Antibody design against an archaeal OB domain

The site on this OB domain-containing protein from a Candidatus Woesearchaeota archaeon poses a problem of mixed charge. Lysines and arginines lie close to aspartates and glutamates, around a strand bearing a tryptophan, so a charged side chain that suits one neighbour can repel the next. All structures and effects on binding described here are computed predictions, not measurements.

Target sequence: MPIEQPPKQQFKKRDPSKQVLVKNLDKDMKRISLVGTIVTKNDSILSFLLDDGTGTVNVIINDADLFGQLTEGQIVRVMGRIWGEEADIEIQGDIVQDFSKLDMTLFKQVFS

Starting antibody Fv: VH: EVQLVESGGGLVQPGKSLKLSCEASGFNFSKSGMHWVRQAPGRGLESVAYINAEGDKIKYADAVKGRFTVSRDNAKNLLFLQMNILKSEDTAMYYCARGKQKFSYWGQGTMVTVSS VL: DIQMTQSPSSLPASLGDRVTINCQASQDVDGAVNWYQQKPGKAPKLLIYYLSNLADGVPSRFSGSGSGRDSSFTISSLESEDIGSYYCQQADDYPYTFGPGTKLEIK

Structure prediction before any mutation:
Amino acid sequence: MPIEQPPKQQFKKRDPSKQVLVKNLDKDMKRISLVGTIVTKNDSILSFLLDDGTGTVNVIINDADLFGQLTEGQIVRVMGRIWGEEADIEIQGDIVQDFSKLDMTLFKQVFS
Amino acid sequence: EVQLVESGGGLVQPGKSLKLSCEASGFNFSKSGMHWVRQAPGRGLESVAYINAEGDKIKYADAVKGRFTVSRDNAKNLLFLQMNILKSEDTAMYYCARGKQKFSYWGQGTMVTVSS
Amino acid sequence: DIQMTQSPSSLPASLGDRVTINCQASQDVDGAVNWYQQKPGKAPKLLIYYLSNLADGVPSRFSGSGSGRDSSFTISSLESEDIGSYYCQQADDYPYTFGPGTKLEIK
């Protein structure tokens, strides 16, 4: 697990997103934040594979306009909810931010 | 092909015990969370118990806490529900279901009737 | 426990109709809503998970949507095989509670 940040005051009745690496994803986590490269898009089910250098995970974006703005090779931050178990973990993403200026090598070193 | 087969239901008097079994096949049972869900005759669905793949995280509905125990035998692909101190309101069809947040596959159910 | 309500409780419809079933949770469930079909005398079958994702092998005439506390389930063109009861379920916090169901019938 990454070093925990000081708690932020949350007014919604939801767990805050936790910044993690794909290799550290755990089926018992609830909301997470991932940074990585979009590798493969599947337009028919609005999904893409995210590669953060430690592994890959499937991300589903059920917002066709948001999904259509994404391109393979783009570095993004995805915030969303873990679904599934074991080898079938997927992320139900609801926020995607462009991180195209991020150095992924340096980012991984901070969160190793 | 995924199959879940419940057994062990029957007619039982209040205050007595009954043990249900669910035999799983067609998937990696030891890597899947499992649920028991019940449905009283003519009524809706009610979650009863959850057990994770490893058997070390267990949840119960309030109505059955302290009376029901869920367990599993991963070597034999079996899921169990030990039901103690049965009440008339426990009368229902009992289903086992595969999954964690989504119940992807369900058995046919086994009927439990609690009556004097 | 998170309470789930569902409307309508009974839905008579004709073949080919577009039908919509609504579900409301007692609190925001962060999109964790599933939909099941139960045919008479059968076990439930998962149709939709996490608001709008189709389960494997489910026809594209089934769809779902929602946000916050509210969700809906739609059959775009009713077929005879779609007759049965439909249940929403929240999967945000255990116990994963179901709605009371909607009985879909041919009128």

Numbering runs sequentially along each chain, and binder residues are marked heavy or light.

Trial 1. Light D30A/Y49R/Y50S/N53E scores below the starting design, which remains the best so far. In that design, light Asp30 forms salt bridges with target Arg31 and Arg81, light Tyr49 and Tyr50 lie against target Trp83, and light Asn53 hydrogen-bonds to target Gln92. The variant cannot be placed reliably. Giving up an acid and aromatic rings together is a plausible cause, but their shares cannot be separated.

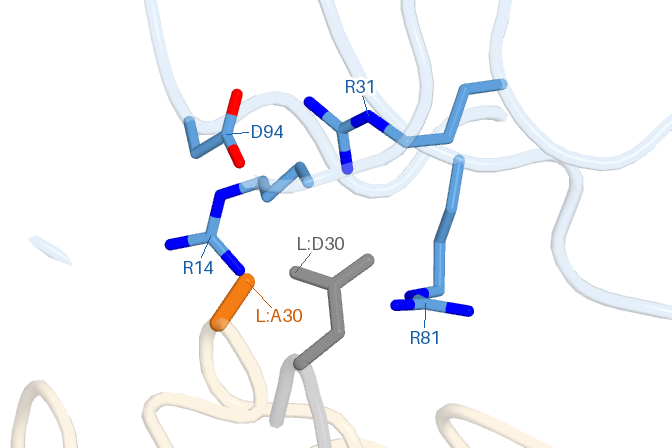
Light D30A near target Arg14, Arg31, Arg81 and Asp94, with the old side chain in gray, the new one in orange and target residues in blue. Throughout, dashed lines are the polar contacts of just the one model drawn; only those that persist from model to model count as bonds in the text.

Trial 2. Heavy K102T scores above the starting design and is carried forward. At this CDR-H3 position, threonine touches target Trp83 just as lysine did. Nearby, heavy Lys100 loses its salt bridge with target Asp28 and settles against target Glu85, while the light Ala91 backbone gains a hydrogen bond to target Arg81. A short, neutral side chain probably fits more easily beside the tryptophan.

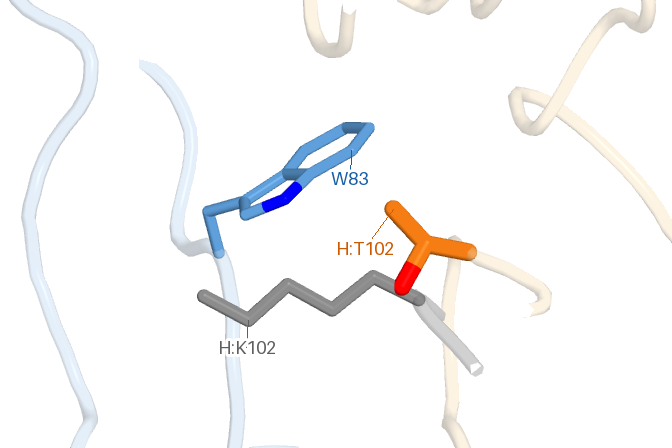
Heavy K102T beside target Trp83.

Trial 3. With light A91M/D92S, the design scores far below the best so far. Light Asp92 in CDR-L3 had paired with target Lys30 and Arg81 through both charge and backbone hydrogen bonds. Serine cannot supply that charge, and methionine adds bulk next door. Either could be why no dependable binding mode emerges.

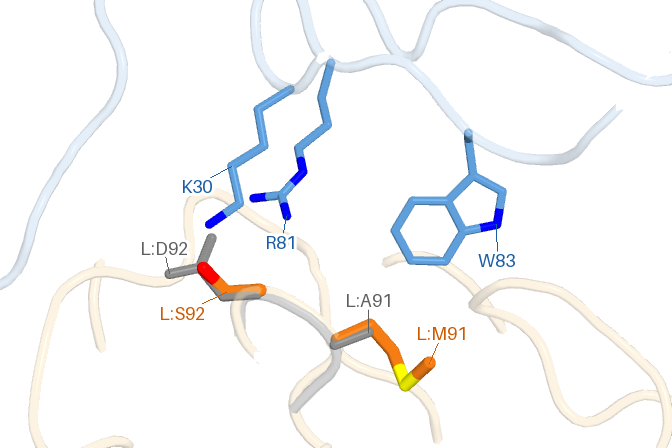
Light D92S and A91M laid onto the earlier design's pose, with target Lys30, Arg81 and Trp83.

Trial 4. Heavy Y50K with light D30W scores far below the best design so far. Light Trp30 rests against target Asp94, giving up the aspartate's salt bridges with target Arg31 and Arg81, and backbone hydrogen bonds from heavy Gly33 and light Asp92 disappear. Heavy Tyr50 only grazed target Glu85, and the lysine finds no lasting partner. The lost charge pairing is the likelier cost, though it is not isolated.

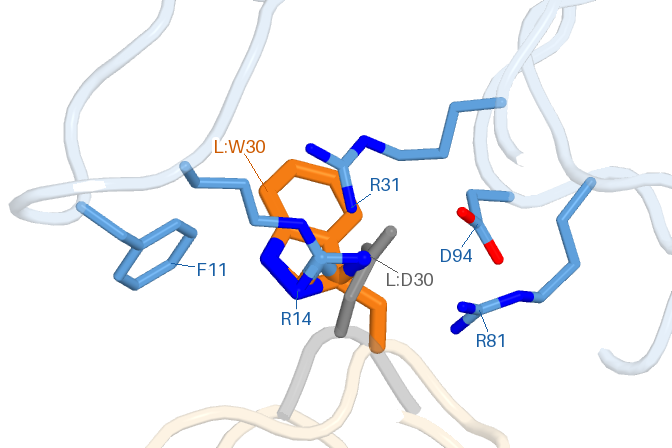
Light D30W among target Phe11, Arg14, Arg31, Arg81 and Asp94.

Trial 5. Heavy K100H scores level with the best design so far and is not kept. Lysine hydrogen-bonded to the backbone of target Lys27 and lay against target Glu85. Histidine instead leans on target Lys27 and makes a backbone hydrogen bond to target Glu85, while the light chain loses backbone bonds to target Arg81. The exchange appears even, suggesting that a full positive charge is dispensable here.

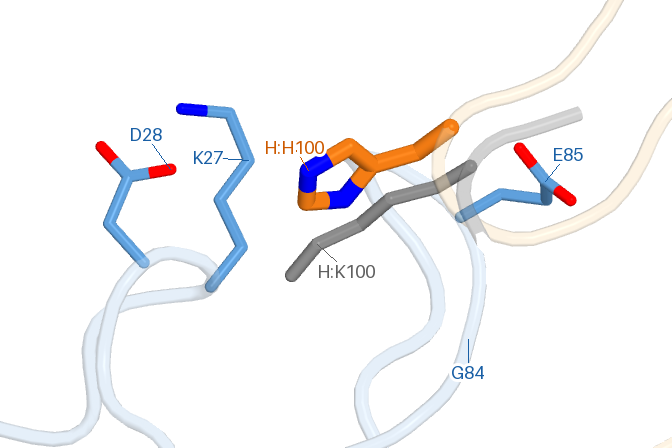
Heavy K100H with target Lys27, Asp28, Gly84 and Glu85.

Trial 6. Heavy N52D/K100H/T102S with light D93E scores above the best design so far, and all are carried forward. Heavy Asp52 in CDR-H2 turns a glancing contact with target Lys27 into a salt bridge, taking over from heavy Glu54, although target Glu86 is close by. Heavy His100 lies against target Lys27 and Glu86, heavy Ser102 trades contact with target Trp83 for a hydrogen bond to target Glu85, and the longer light Glu93 reaches target Lys12. Better charge pairing may explain the gain, but no single replacement can claim it.

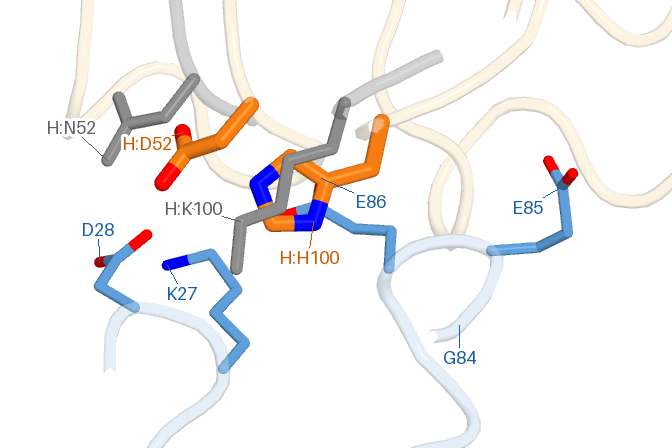
Heavy K100H and N52D with target Lys27, Asp28, Gly84, Glu85 and Glu86.

Trial 7. Heavy S32T/R98N scores above the best design so far and takes its place. Both positions, in CDR-H1 and CDR-H3, at most brush the target's acidic loop, before or after. Their neighbours change more: heavy Gly33 regains the backbone hydrogen bond to target Glu85 that it lost in trial 6, and heavy His100 bonds to the backbone of target Gly84. The benefit seems indirect, perhaps from better seating of these loops.

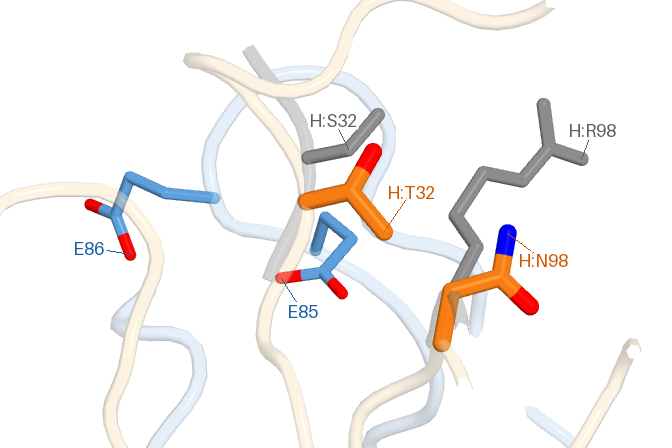
Heavy S32T and R98N near target Glu85 and Glu86.

Trial 8. Heavy T32R scores about the same as the best design so far, so threonine stays. Arginine reaches target Asp88 and forms a salt bridge, while heavy Glu54 comes near the like charge of target Glu86. These effects may cancel, or an ion pair at the edge of the site may simply be worth little.

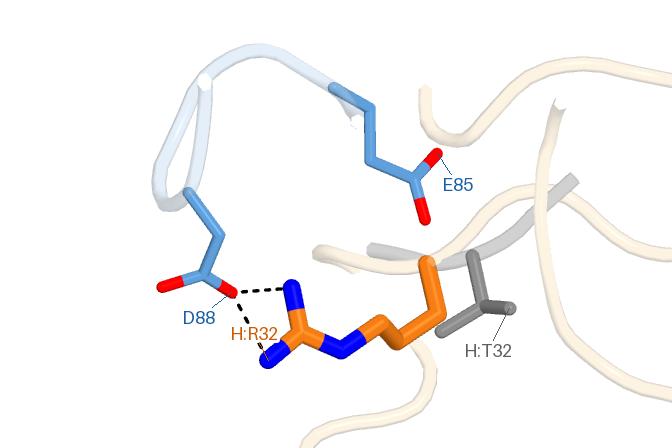
Heavy T32R with target Glu85 and Asp88.

Trial 9. Heavy N28T/T32S/H100R with light E93D scores below the best design so far. Heavy Arg100 keeps the histidine's contacts and adds hydrogen bonds involving target Lys27 and Glu85, but heavy Asp52 no longer lies snugly against target Lys27. The other replaced positions have little or no contact, as light Glu93 had already left target Lys12. Arginine may disturb the fit around the lysine, but the contacts give no clear explanation.

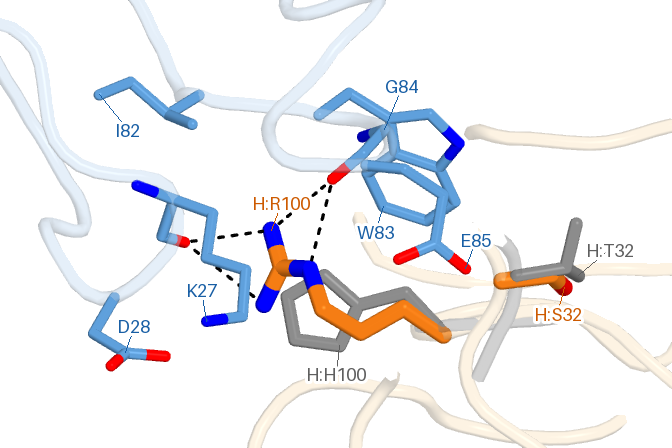
Heavy H100R and T32S with target Lys27, Asp28, Ile82, Trp83, Gly84 and Glu85.

Trial 10. Heavy S102R with light D28K scores far below the best design so far. Light Asp28 in CDR-L1 lay against target Arg14, where a lysine would face its own charge. Heavy Arg102 puts a long side chain where serine by now only skims target Trp83. The variant has no reliable placement, so repulsion and crowding are both conjectures.

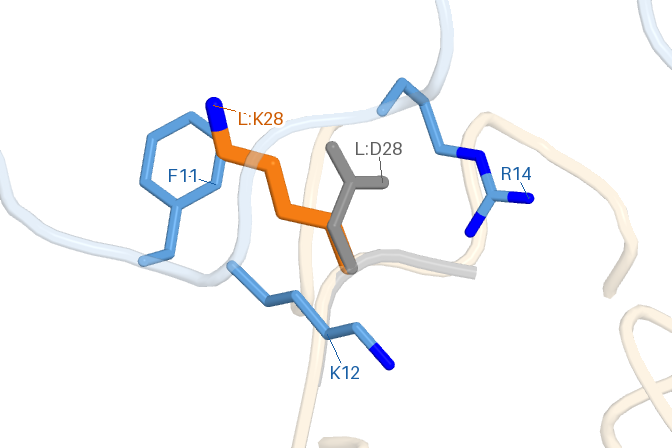
Light D28K laid onto the earlier design's pose, with target Phe11, Lys12 and Arg14.

Trial 11. For heavy S102K with light N53R, the design scores far below the best so far. Heavy Lys102 gains a salt bridge with target Glu85, but heavy Gly33 loses its hydrogen bond to that residue, as does heavy Gln101 to the backbone of target Ile82. In CDR-L2, light Arg53 touches target Ile60 in place of the asparagine's hydrogen bonds to target Asn62 and Gln92. The new ion pair apparently cannot repay these losses.

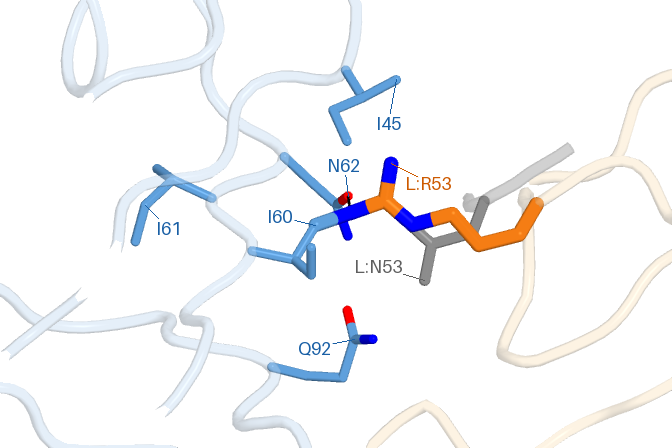
Light N53R with target Ile45, Ile60, Ile61, Asn62 and Gln92.

Trial 12. Heavy Y50L with light Y50E scores far below the best design so far. The heavy tyrosine was marginal, whereas the light one covered target Arg81, Trp83 and Gln92. Glutamate lacks that broad, flat surface and would bring an acid near target Asp94. This seems the likelier cause, although the variant's position is too uncertain to confirm it.

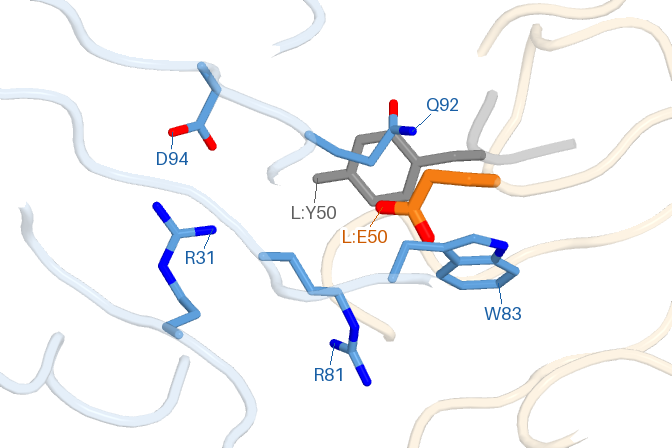
Light Y50E with target Arg31, Arg81, Trp83, Gln92 and Asp94.

Trial 13. Heavy D52E with light D30F/Y50K/N53L scores far below the best design so far. The binder shifts, with light Lys50 pairing with target Glu90 and light Leu53 meeting target Ile60 in place of the asparagine's hydrogen bonds. Light Phe30 touches target Arg31 but cannot form salt bridges, and heavy Glu52 loses target Lys27 despite keeping its charge. The new contacts seem a poor exchange for the original arrangement.

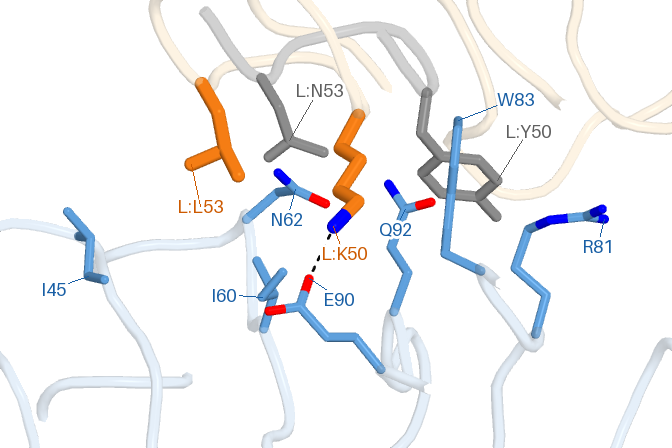
Light Y50K and N53L with target Ile45, Ile60, Asn62, Arg81, Trp83, Glu90 and Gln92.

Trial 14. Heavy H100K with light D28P scores far below the best design so far. Heavy Lys100 bonds to the backbone of target Lys27 but gives up target Gly84, and heavy Asp52 loosens against that lysine. Light Pro28 touches target Phe11 instead of Arg14. Since lysine and histidine were equivalent in trial 5, the proline is suspect, though the surrounding residues have changed since then.

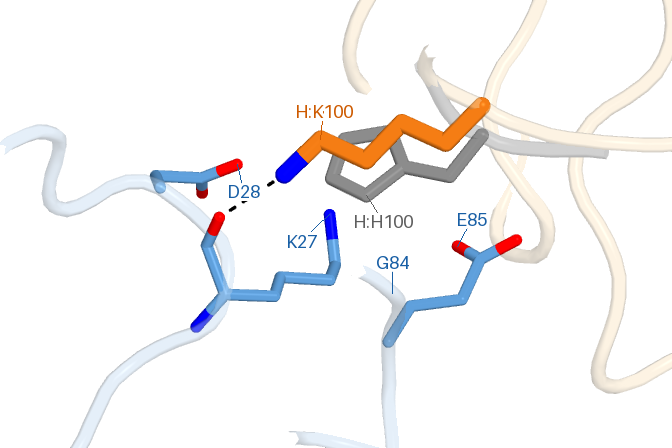
Heavy H100K with target Lys27, Asp28, Gly84 and Glu85.

Trial 15. Light V33L scores on a par with the best design so far and is not adopted. Neither side chain in this CDR-L1 position engages the target, which fits a conservative replacement away from the contact surface. A new backbone hydrogen bond from light Val29 to target Arg81 brings no evident gain.

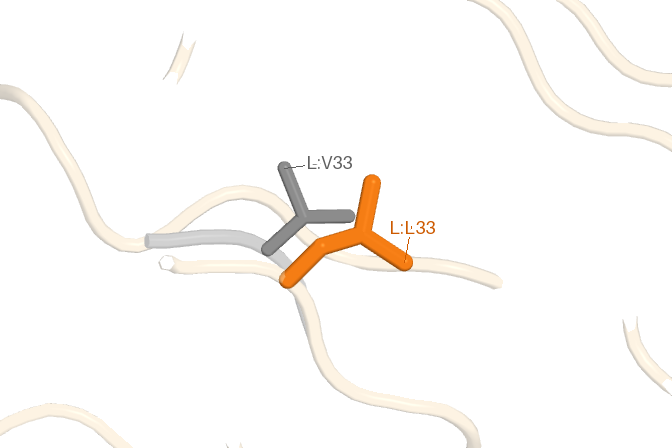
Light V33L, with no target residue close enough to be drawn.

Trial 16. Heavy S102L with light Y50F scores far below the best design so far. Light Phe50 keeps the tyrosine's contacts with target Arg81, Trp83 and Gln92, and heavy Leu102 adds contact with the tryptophan. However, heavy Asp52 and Glu54 now approach target Glu86, and heavy Lys57 nears target Lys27. Leucine may push the heavy chain into these repulsions, but the missing hydroxyl could also matter.

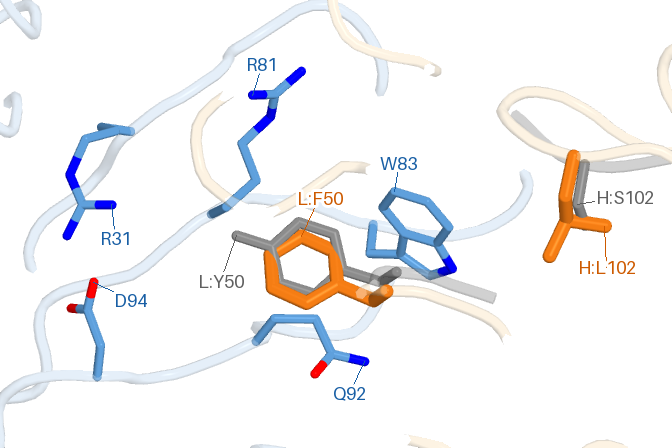
Light Y50F and heavy S102L with target Arg31, Arg81, Trp83, Gln92 and Asp94.

The best design overall comes from trial 7, carrying heavy S32T/N52D/R98N/K100H/K102S and light D93E. It scores far above the start, with a confidently predicted interface.

Final design: VH: EVQLVESGGGLVQPGKSLKLSCEASGFNFSKTGMHWVRQAPGRGLESVAYIDAEGDKIKYADAVKGRFTVSRDNAKNLLFLQMNILKSEDTAMYYCANGHQSFSYWGQGTMVTVSS VL: DIQMTQSPSSLPASLGDRVTINCQASQDVDGAVNWYQQKPGKAPKLLIYYLSNLADGVPSRFSGSGSGRDSSFTISSLESEDIGSYYCQQADEYPYTFGPGTKLEIK

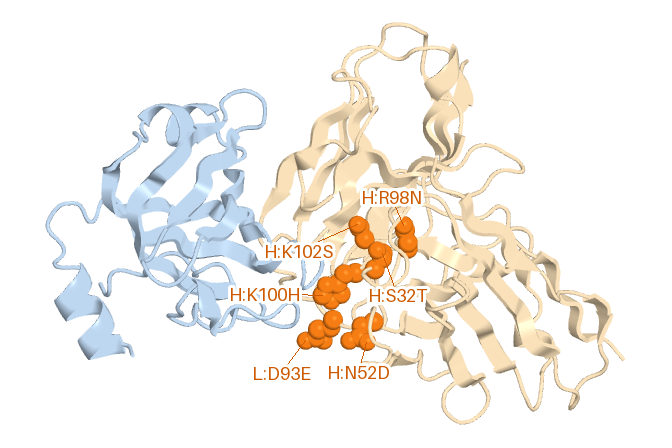
The whole final complex, with the target in pale blue, the binder in pale orange and side chains that differ from the start as orange spheres.

The predictions favor surrounding target Trp83 with aromatic light Tyr49 and Tyr50, small light Ala32 and Ala91, and polar light Asn34 and heavy Gln101. They favor acids at light 28, 30 and 92, facing target Arg14, Arg31 and Arg81, and a short amide at light 53 for target Asn62 and Gln92. On the heavy side, Asp52 pairs with target Lys27 and Lys57 with target Asp28, while Gly33, His100 and Gln101 hydrogen-bond along target Ile82 to Glu85. Heavy 102 appears best small and polar.

The predictions argue against removing the light-chain acids, replacing light Tyr50, putting long side chains at heavy 102, or adding salt bridges at the expense of existing hydrogen bonds. Most of these cautions rest on combined replacements, so they are firmer as a pattern than for any one position.